Minibinder design against a Bacillota ArsR-family transcriptional regulator

A tryptophan on one of the target's strands was the most distinctive residue of this site, which also took in neighbouring helices rich in lysine and arginine. The target was an ArsR-family transcriptional regulator from Bacillota, possibly one domain of it, and the binder was a helical minibinder of 73 residues. All structures and outcomes described here were computed rather than measured.

Target sequence: MDIRELADVFKVLGDPTRLQILTLLNVRDCCVCELVPLFGISQPAVSKHLARLRTVRLVTETRRGQWVFYSINRERLKEVVAAIDPLPGLSGPLKELANRGPAPMCSAEPATGTPAAGTPTAVIKGEVR

Starting binder sequence: LSREERRRLFDRLYQLSGELQNRFTDRFYEAIERNGLLDLSSDGDSEDDWADDDRFEDVYYEIMDEFIDEIEQ

Modelled complex:
């Protein structure tokens, strides 16, 4: 799985409702009509979520008789996990960057310029929250 | 039938008929693909995911109307 494909998967996963749908489908297959009352959203909204999950192959549709059910794609989940740990290999310019030493700005030189430039007054304001 | 009445009718028929679910699902995926609604483009810098939702619903209800019109024939 390349980095673009992985990023697309995470775009789809970056929604609480779609994650909850996957959690439910991890327990059992469901049809759209079962999902509507569980999430309290419209049938088109459920269908949209399922379509996006299907686009990245995290769910598959199956037929049981004439009914359409959705199943979690566990093989795809394994692919996603394997793509995170370890992360995808570098290619092209990124590989060249990784093979050379840190850029000069990253040499952890003490910040001798303006004092407190790295000490933002954020502590003064940041006690909010 | 009013728009709301057509939507409620379709939702009920969808729940009661596996055949309708099956046919609608096929037509729906064809339509959203044709309308480019499956594209996860990176220009979606998250500012307006809501706009894609509106287009998605428009396609859904267009297909729904086709099915209800067929039933009324």
């Amino acid at each position: 799985m390349d980095i673009r494909e992985l990023a697309d998967v995470f775009k789809v996963l970056g929604d609480p409702t779609r994650l909850q749908i996957l959690t439910l489908l991890n327990v059992r297959d469901c049809c759209v009509c079962e999902l509507v009352p569980l999430f309290g959203i419209s049938q088109p909204a459920v269908s949209k979520h399922l379509a996006r999950l299907r686009t990245v192959r995290l769910v598959t549709e199956t037929r049981r008789g004439q009914w359409v059910f959705y199943s979690i794609n566990r093989e795809r989940l394994k692919e996603v996990v394997a793509a995170i740990d370890p992360l995808p290999g570098l290619s092209g310019p990124l590989k060249e960057l990784a093979n050379r030493g840190p850029a000069p700005m990253c040499s952890a030189e003490p910040a001798t310029g303006t004092p407190a430039a790295g000490t933002p007054t954020a502590v003064i304001k940041g006690e909010v929250r | 039938l009013s728009r709301e009445e057509r939507r409620r009718l379709f939702d009920r028929l969808y729940q009661l008929s596996g055949e309708l679910q099956n046919r609608f699902t096929d037509r729906f995926y064809e339509a959203i693909e044709r309308n480019g609604l499956l594209d996860l483009s990176s220009d979606g810098d998250s500012e307006d995911d809501w706009a894609d939702d509106d287009r998605f619903e428009d396609v859904y209800y267009e297909i729904m109307d086709e099915f209800i019109d067929e039933i009324e024939q």

Each round made one or more mutations in the binder and compared the variant with the parent, the best design up to that point.

Round 1 made Y14H + N22I, and the variant ranked far worse. In the parent, Y14 on helix 1 lay against the target's V32 and Q43, while N22 on helix 2 hydrogen-bonded to the target's R63 and Q66 backbone. Histidine offers a smaller, more polar ring, and isoleucine has no side-chain hydrogen-bonding group. Either could have mattered, but the variant could not be placed reliably on the target.

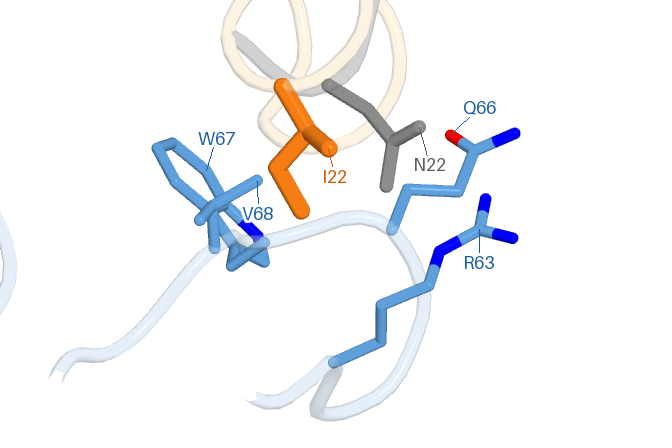
N22I, with the variant laid onto the parent's pose beside target R63, Q66, W67 and V68; the old side chain is gray, the new one orange and the target's residues blue. The close-ups each come from a single predicted structure, whose polar contacts are dashed; the text follows the consensus of the predictions, so the two can differ.

In round 2, Y60I was predicted to be severely damaging. Y60, on helix 3, had hydrogen-bonded to the target's Q43 and rested against its P44 and S47. With isoleucine there, no dependable binding mode emerged. As this was the only mutation, the tyrosine itself appeared important, probably because a short branched side chain supplies neither its flat ring nor its far-reaching hydroxyl.

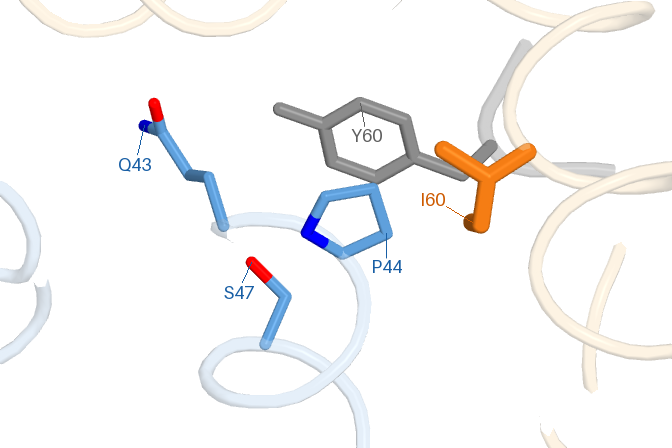
Y60I beside target Q43, P44 and S47.

L38Y + F56W, in round 3, ranked level with the parent. The loop residue L38 had leaned on the target's T55, which tyrosine only grazed. On helix 3, tryptophan kept the contact of F56 with the target's K48 and spread onto its A51 and R52. There seemed to be room for a larger ring, but with contacts also shifting elsewhere, the pair brought no net gain.

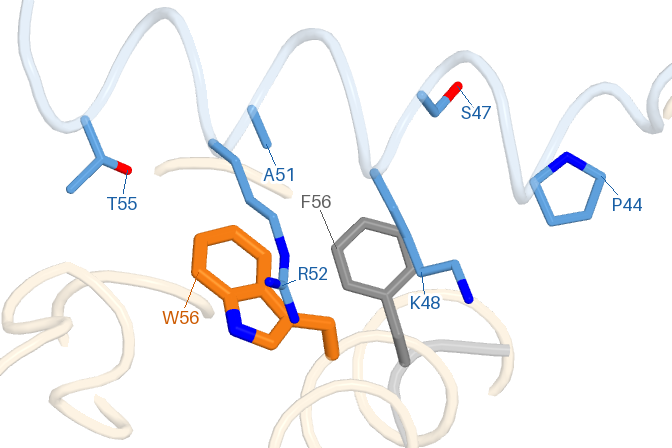
F56W with target K48, A51, R52 and nearby residues.

Round 4 brought E19W + S42K, which was predicted to be tolerated, with no real change in rank. On helix 2, tryptophan made fuller contact with the target's Q66 than E19 had. In the loop, S42 had brushed the target's K11, and lysine found no lasting partner. Both positions appeared peripheral, and the parent was kept.

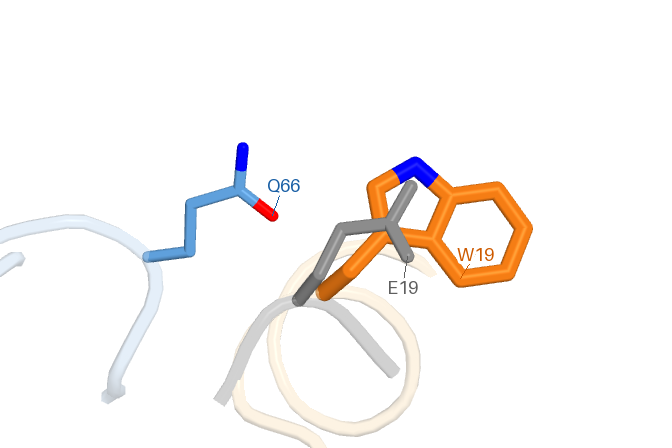
E19W next to target Q66.

With Y14F + F28Y in round 5, the variant outperformed the parent in silico. F14 sat against the target's V32 and Q43 just as tyrosine had, and Y28 on helix 2 met the target's S47 just as phenylalanine had. Removing a hydroxyl beside a valine and adding one beside a serine is chemically sensible, but the unchanged contacts did not explain the gain or show which mutation supplied it. Both were carried forward.

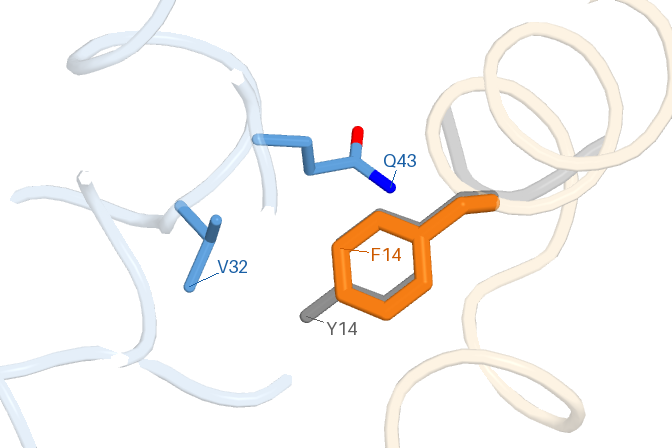
Y14F beside target V32 and Q43.

Round 6 tested F14L + I32L, which ranked worse. Leucine at position 14 lost the ring's packing against the target's V32 and Q43, keeping only glancing contact with its C33, Q43 and W67. Position 32 on helix 2 hardly reached the target's A51 with either side chain. The lost ring was the likelier cause, although I32L could have affected the binder's own packing.

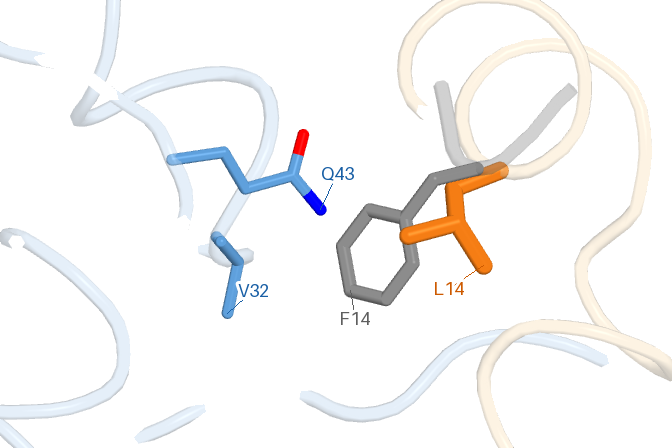
F14L beside target V32 and Q43.

The mutations of round 7, Y29R + D49G, left the ranking essentially unchanged. Y29 on helix 2 had contacted the target's A51 and R54 and hydrogen-bonded to its Y70. Arginine formed a salt bridge with the target's E61, but also brought positive charge close to its R54 and R63, so gains and losses may have cancelled. On helix 3, glycine gave up the backbone hydrogen bond between D49 and the target's R52.

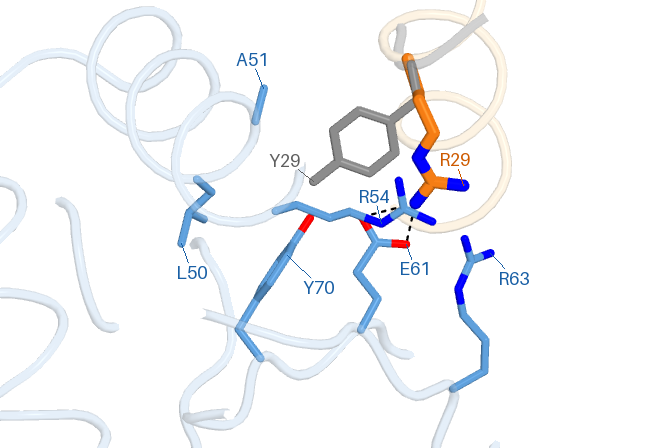
Y29R among target A51, R54, E61, R63 and Y70.

D11F + F56E followed in round 8 and was strongly disfavored by the calculation. D11 on helix 1 had only skimmed the target's Q43, whereas F56 had lain against its K48 and R52. The variant had no trustworthy placement. Glutamate might seem a match for those basic residues, but their long side chains also offer nonpolar surface, which may suit phenylalanine or tryptophan better. The bulk added at position 11 could also have been responsible.

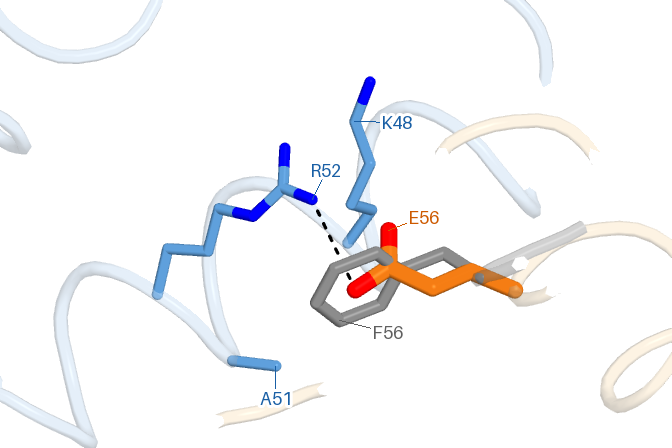
F56E with target K48, A51 and R52.

In round 9, Q15L + Q21A underperformed in silico by a wide margin. Q15 on helix 1 had touched the target's C33. Q21 on helix 2 had lain along the target's W67 and V68 and hydrogen-bonded to the V68 backbone. Both amides gave way to nonpolar groups, and alanine was probably too short to cover the strand. No reliable complex was predicted, and the two effects could not be separated.

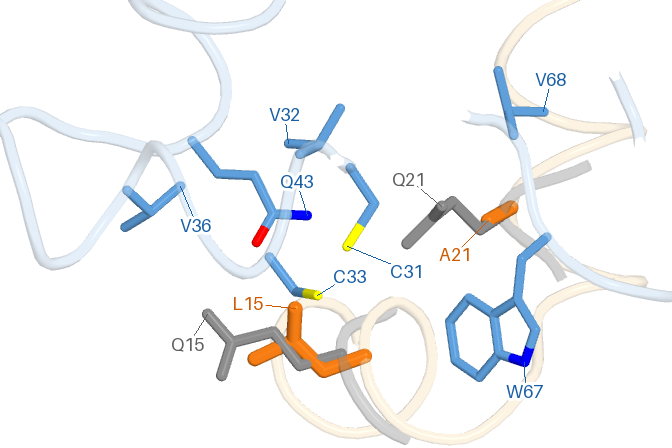
Q15L + Q21A near target C33, W67 and V68.

Round 10 combined L38H + Y60V, and this variant ranked far below the parent. Its position on the target was uncertain. L38 had been in contact with the target's T55, and Y60 with its Q43, P44 and S47. Valine, like isoleucine, lacks both ring and hydroxyl, so the result agreed with round 2, although a contribution from histidine could not be excluded.

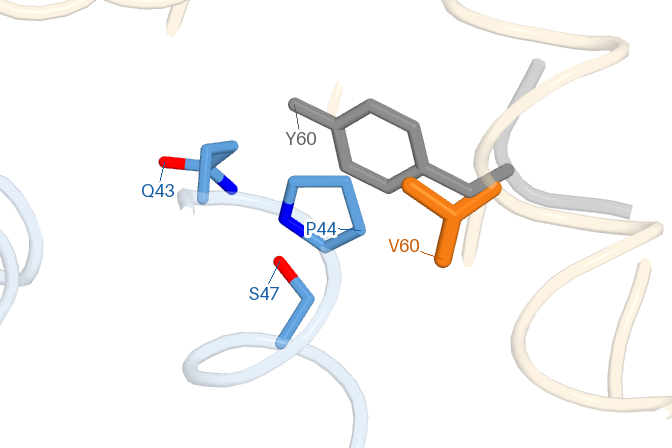
Y60V beside target Q43, P44 and S47.

L16I, alone in round 11, was neutral in the calculation. Leucine and isoleucine at this helix 1 position both made only marginal contact with the target's W67. Moving the branch point of a side chain so little involved at the interface apparently made no difference.

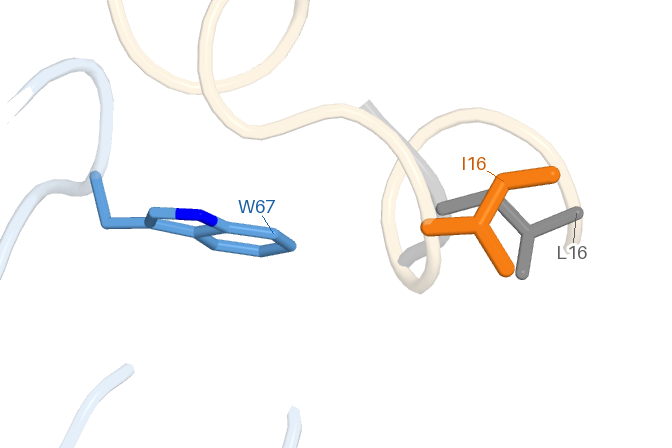
L16I near target W67.

Round 12 used L16I + Q21M, which ranked about the same as the parent. I16 again only brushed the target's W67. Methionine lost the hydrogen bond from Q21 to the target's V68 backbone, but stayed against W67 and V68 and reached the target's C31. The hydrogen bond thus looked dispensable, perhaps because extra nonpolar contact compensated.

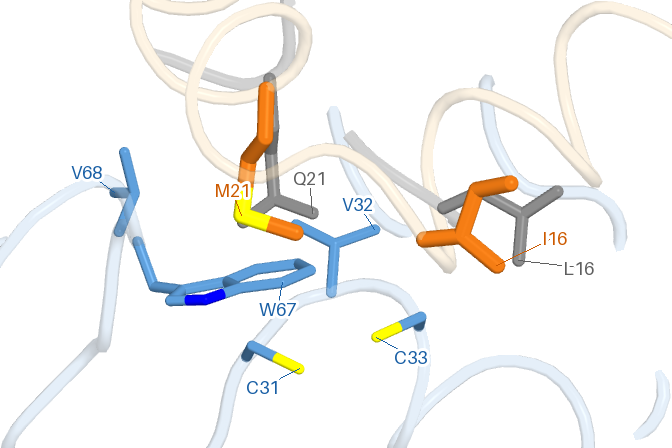
L16I + Q21M near target C31, W67 and V68.

Q15N + L40P, in round 13, was predicted to be advantageous. The shorter N15 traded packing on the target's C33 for light contact with its C33, Q43 and W67. In the loop, proline stayed against the target's D8 but lost the backbone hydrogen bond from L40 to the target's K11. Elsewhere, the binder's D11, Y28 and Y29 gained contact with the target's Q43, A51 and E61, respectively, while L38 left the target's T55. A stiffer loop or a slight reseating may have helped, though neither mutation could be credited alone. The variant became the parent.

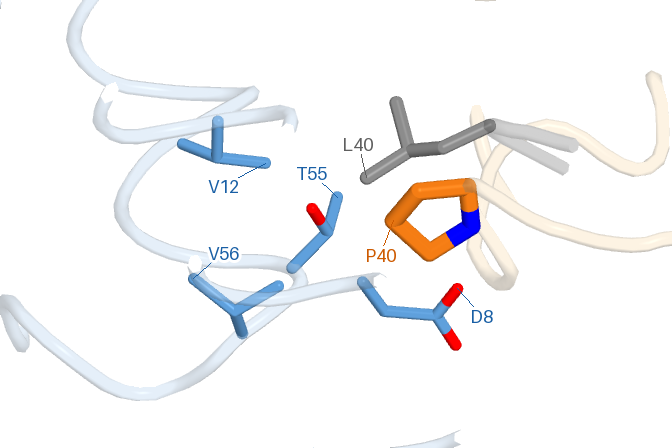
L40P with target D8, V12, T55 and V56.

In round 14, N22S + P40F neither outperformed nor underperformed the parent in silico. Serine kept the hydrogen bond from position 22 to the target's R63 and made one to its Q66 backbone, so a small polar residue seemed sufficient. Phenylalanine extended the loop's contact from the target's D8 to its V12 and V56. However, the binder's Y28 and Y29 lost some packing, which may have offset that gain.

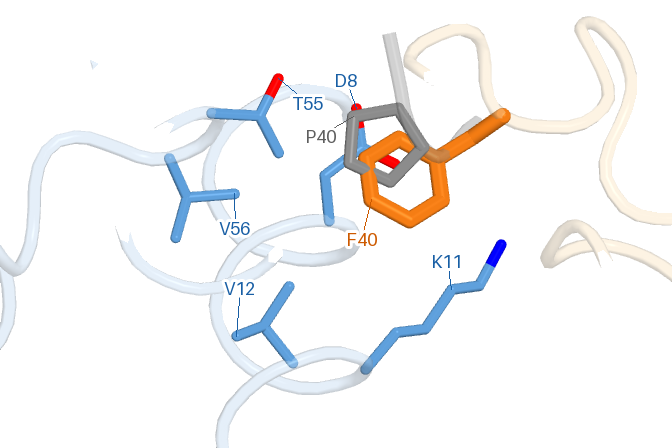
P40F with target D8, K11, V12, T55 and V56.

Round 15 introduced D53K + Y61W, a pair the calculation disfavored heavily. D53 on helix 3 had formed salt bridges with the target's R18, K48 and R52. Lysine still touched K48, but lost the bridges and put a positive charge into a positive patch. Tryptophan at position 61 rested on the target's P44 as tyrosine had. The charge reversal was therefore the more plausible cause, though it was not tested alone.

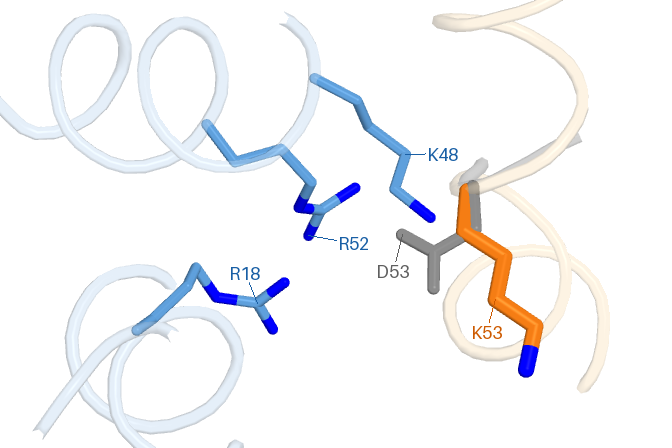
D53K with target R18, K48 and R52.

Q21N was the sole mutation in round 16, and it ranked better than the parent. Asparagine kept the contact with the target's W67 and the hydrogen bond to its V68 backbone, while giving up packing on V68. The binder's N15 gained a hydrogen bond to the target's Q43, and D49 a salt bridge to the target's R18. The shorter amide may have held the strand with less flexibility and let the binder settle differently. Q21N was carried forward.

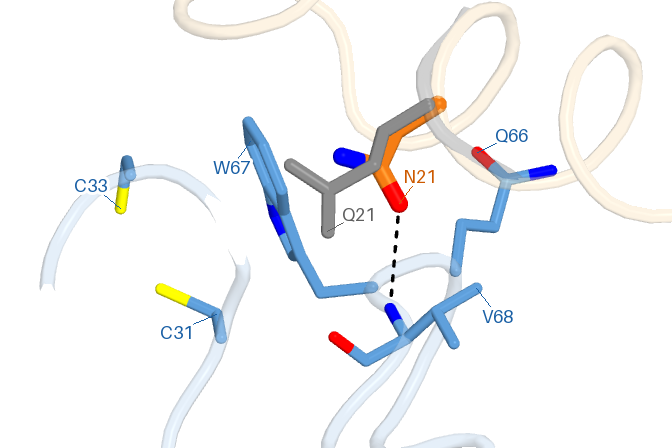
Q21N near target Q66, W67 and V68.

For D39V + G44D in round 17, the predicted effect was negligible. The loop residue D39 had formed a salt bridge with the target's R4 while sitting near the like-charged target D8. Valine removed attraction and repulsion together, which may explain the balance. Position 44 made no persistent contact as glycine or aspartate.

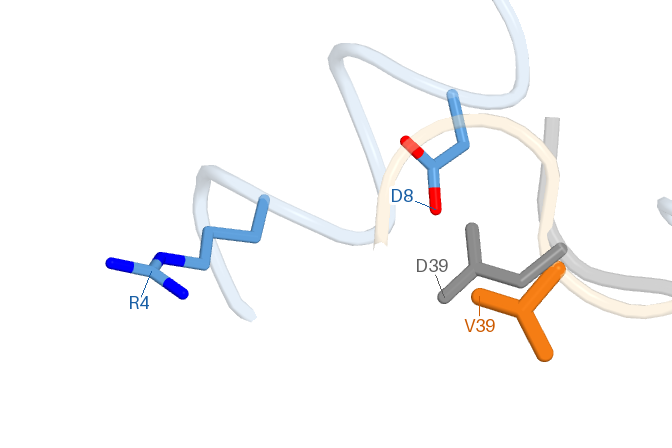
D39V near target R4 and D8.

Round 18 paired L16E + G44D, and the variant ranked alongside the parent. Glutamate, like leucine, scarcely touched the target's W67, and D44 again had no stable partner. The binder's P40 lost contact with the target's D8 at no evident cost. Both mutated positions seemed able to accept a negative charge.

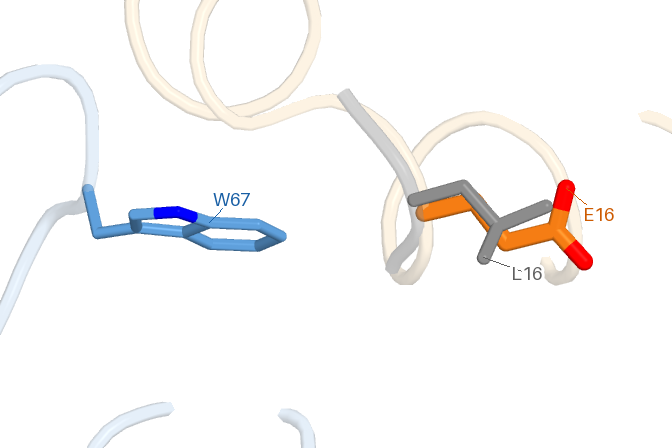
L16E near target W67.

In round 19, L16E + D52A was predicted to be tolerated, without improving on the parent. E16 remained at the fringe of the target's W67. On helix 3, alanine removed the salt bridge between D52 and the target's R52 and kept only faint contact. That bridge may have been redundant, since the binder's D49 and D53 also engaged R52 in the parent.

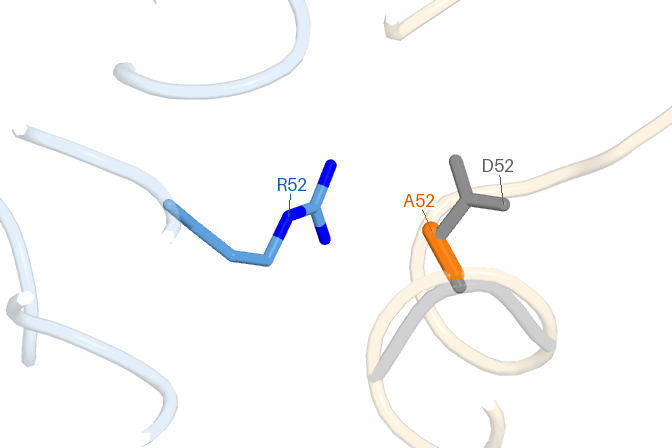
D52A next to target R52.

The best design overall came from round 16 and carried Y14F + Q15N + Q21N + F28Y + L40P. It ranked far better than the starting design, and its interface was predicted with confidence.

Final binder sequence: LSREERRRLFDRLFNLSGELNNRFTDRYYEAIERNGLLDPSSDGDSEDDWADDDRFEDVYYEIMDEFIDEIEQ

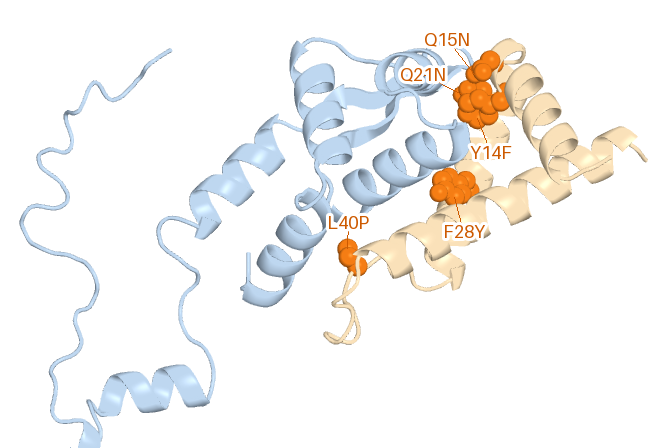
The final complex, with the target pale blue, the binder pale orange and the side chains that differ from the start shown as orange spheres.

Taken together, the predictions favored aromatic side chains over the target's helical surface. The clearest case was the binder's Y60, whose ring covered the target's P44 and S47 and which hydrogen-bonded to its Q43. Evidence from paired mutations also supported phenylalanine at binder position 14 against the target's V32 and Q43, tyrosine at 28 against its S47 and A51, and a large ring at 56 over its K48 and R52.

Along the target's strand, the predictions favored asparagine at binder position 21, touching W67 and hydrogen-bonding to the V68 backbone, and accepted asparagine or serine at 22 as a partner for the target's R63. The target's basic patch of R18, K48 and R52 appeared to call for an acid at binder position 53. N15 and P40 were favored as a pair, while binder positions 16, 19, 39, 42, 44 and 52 accepted the substitutions tried, and extra contact alone did not ensure a better rank.

The change the predictions most clearly warned against was a short branched residue at binder position 60. With less certainty, because each came with a second mutation, they also argued against leucine or histidine at 14, glutamate at 56, lysine at 53, and stripping the polar groups from 22 or from 15 and 21 together.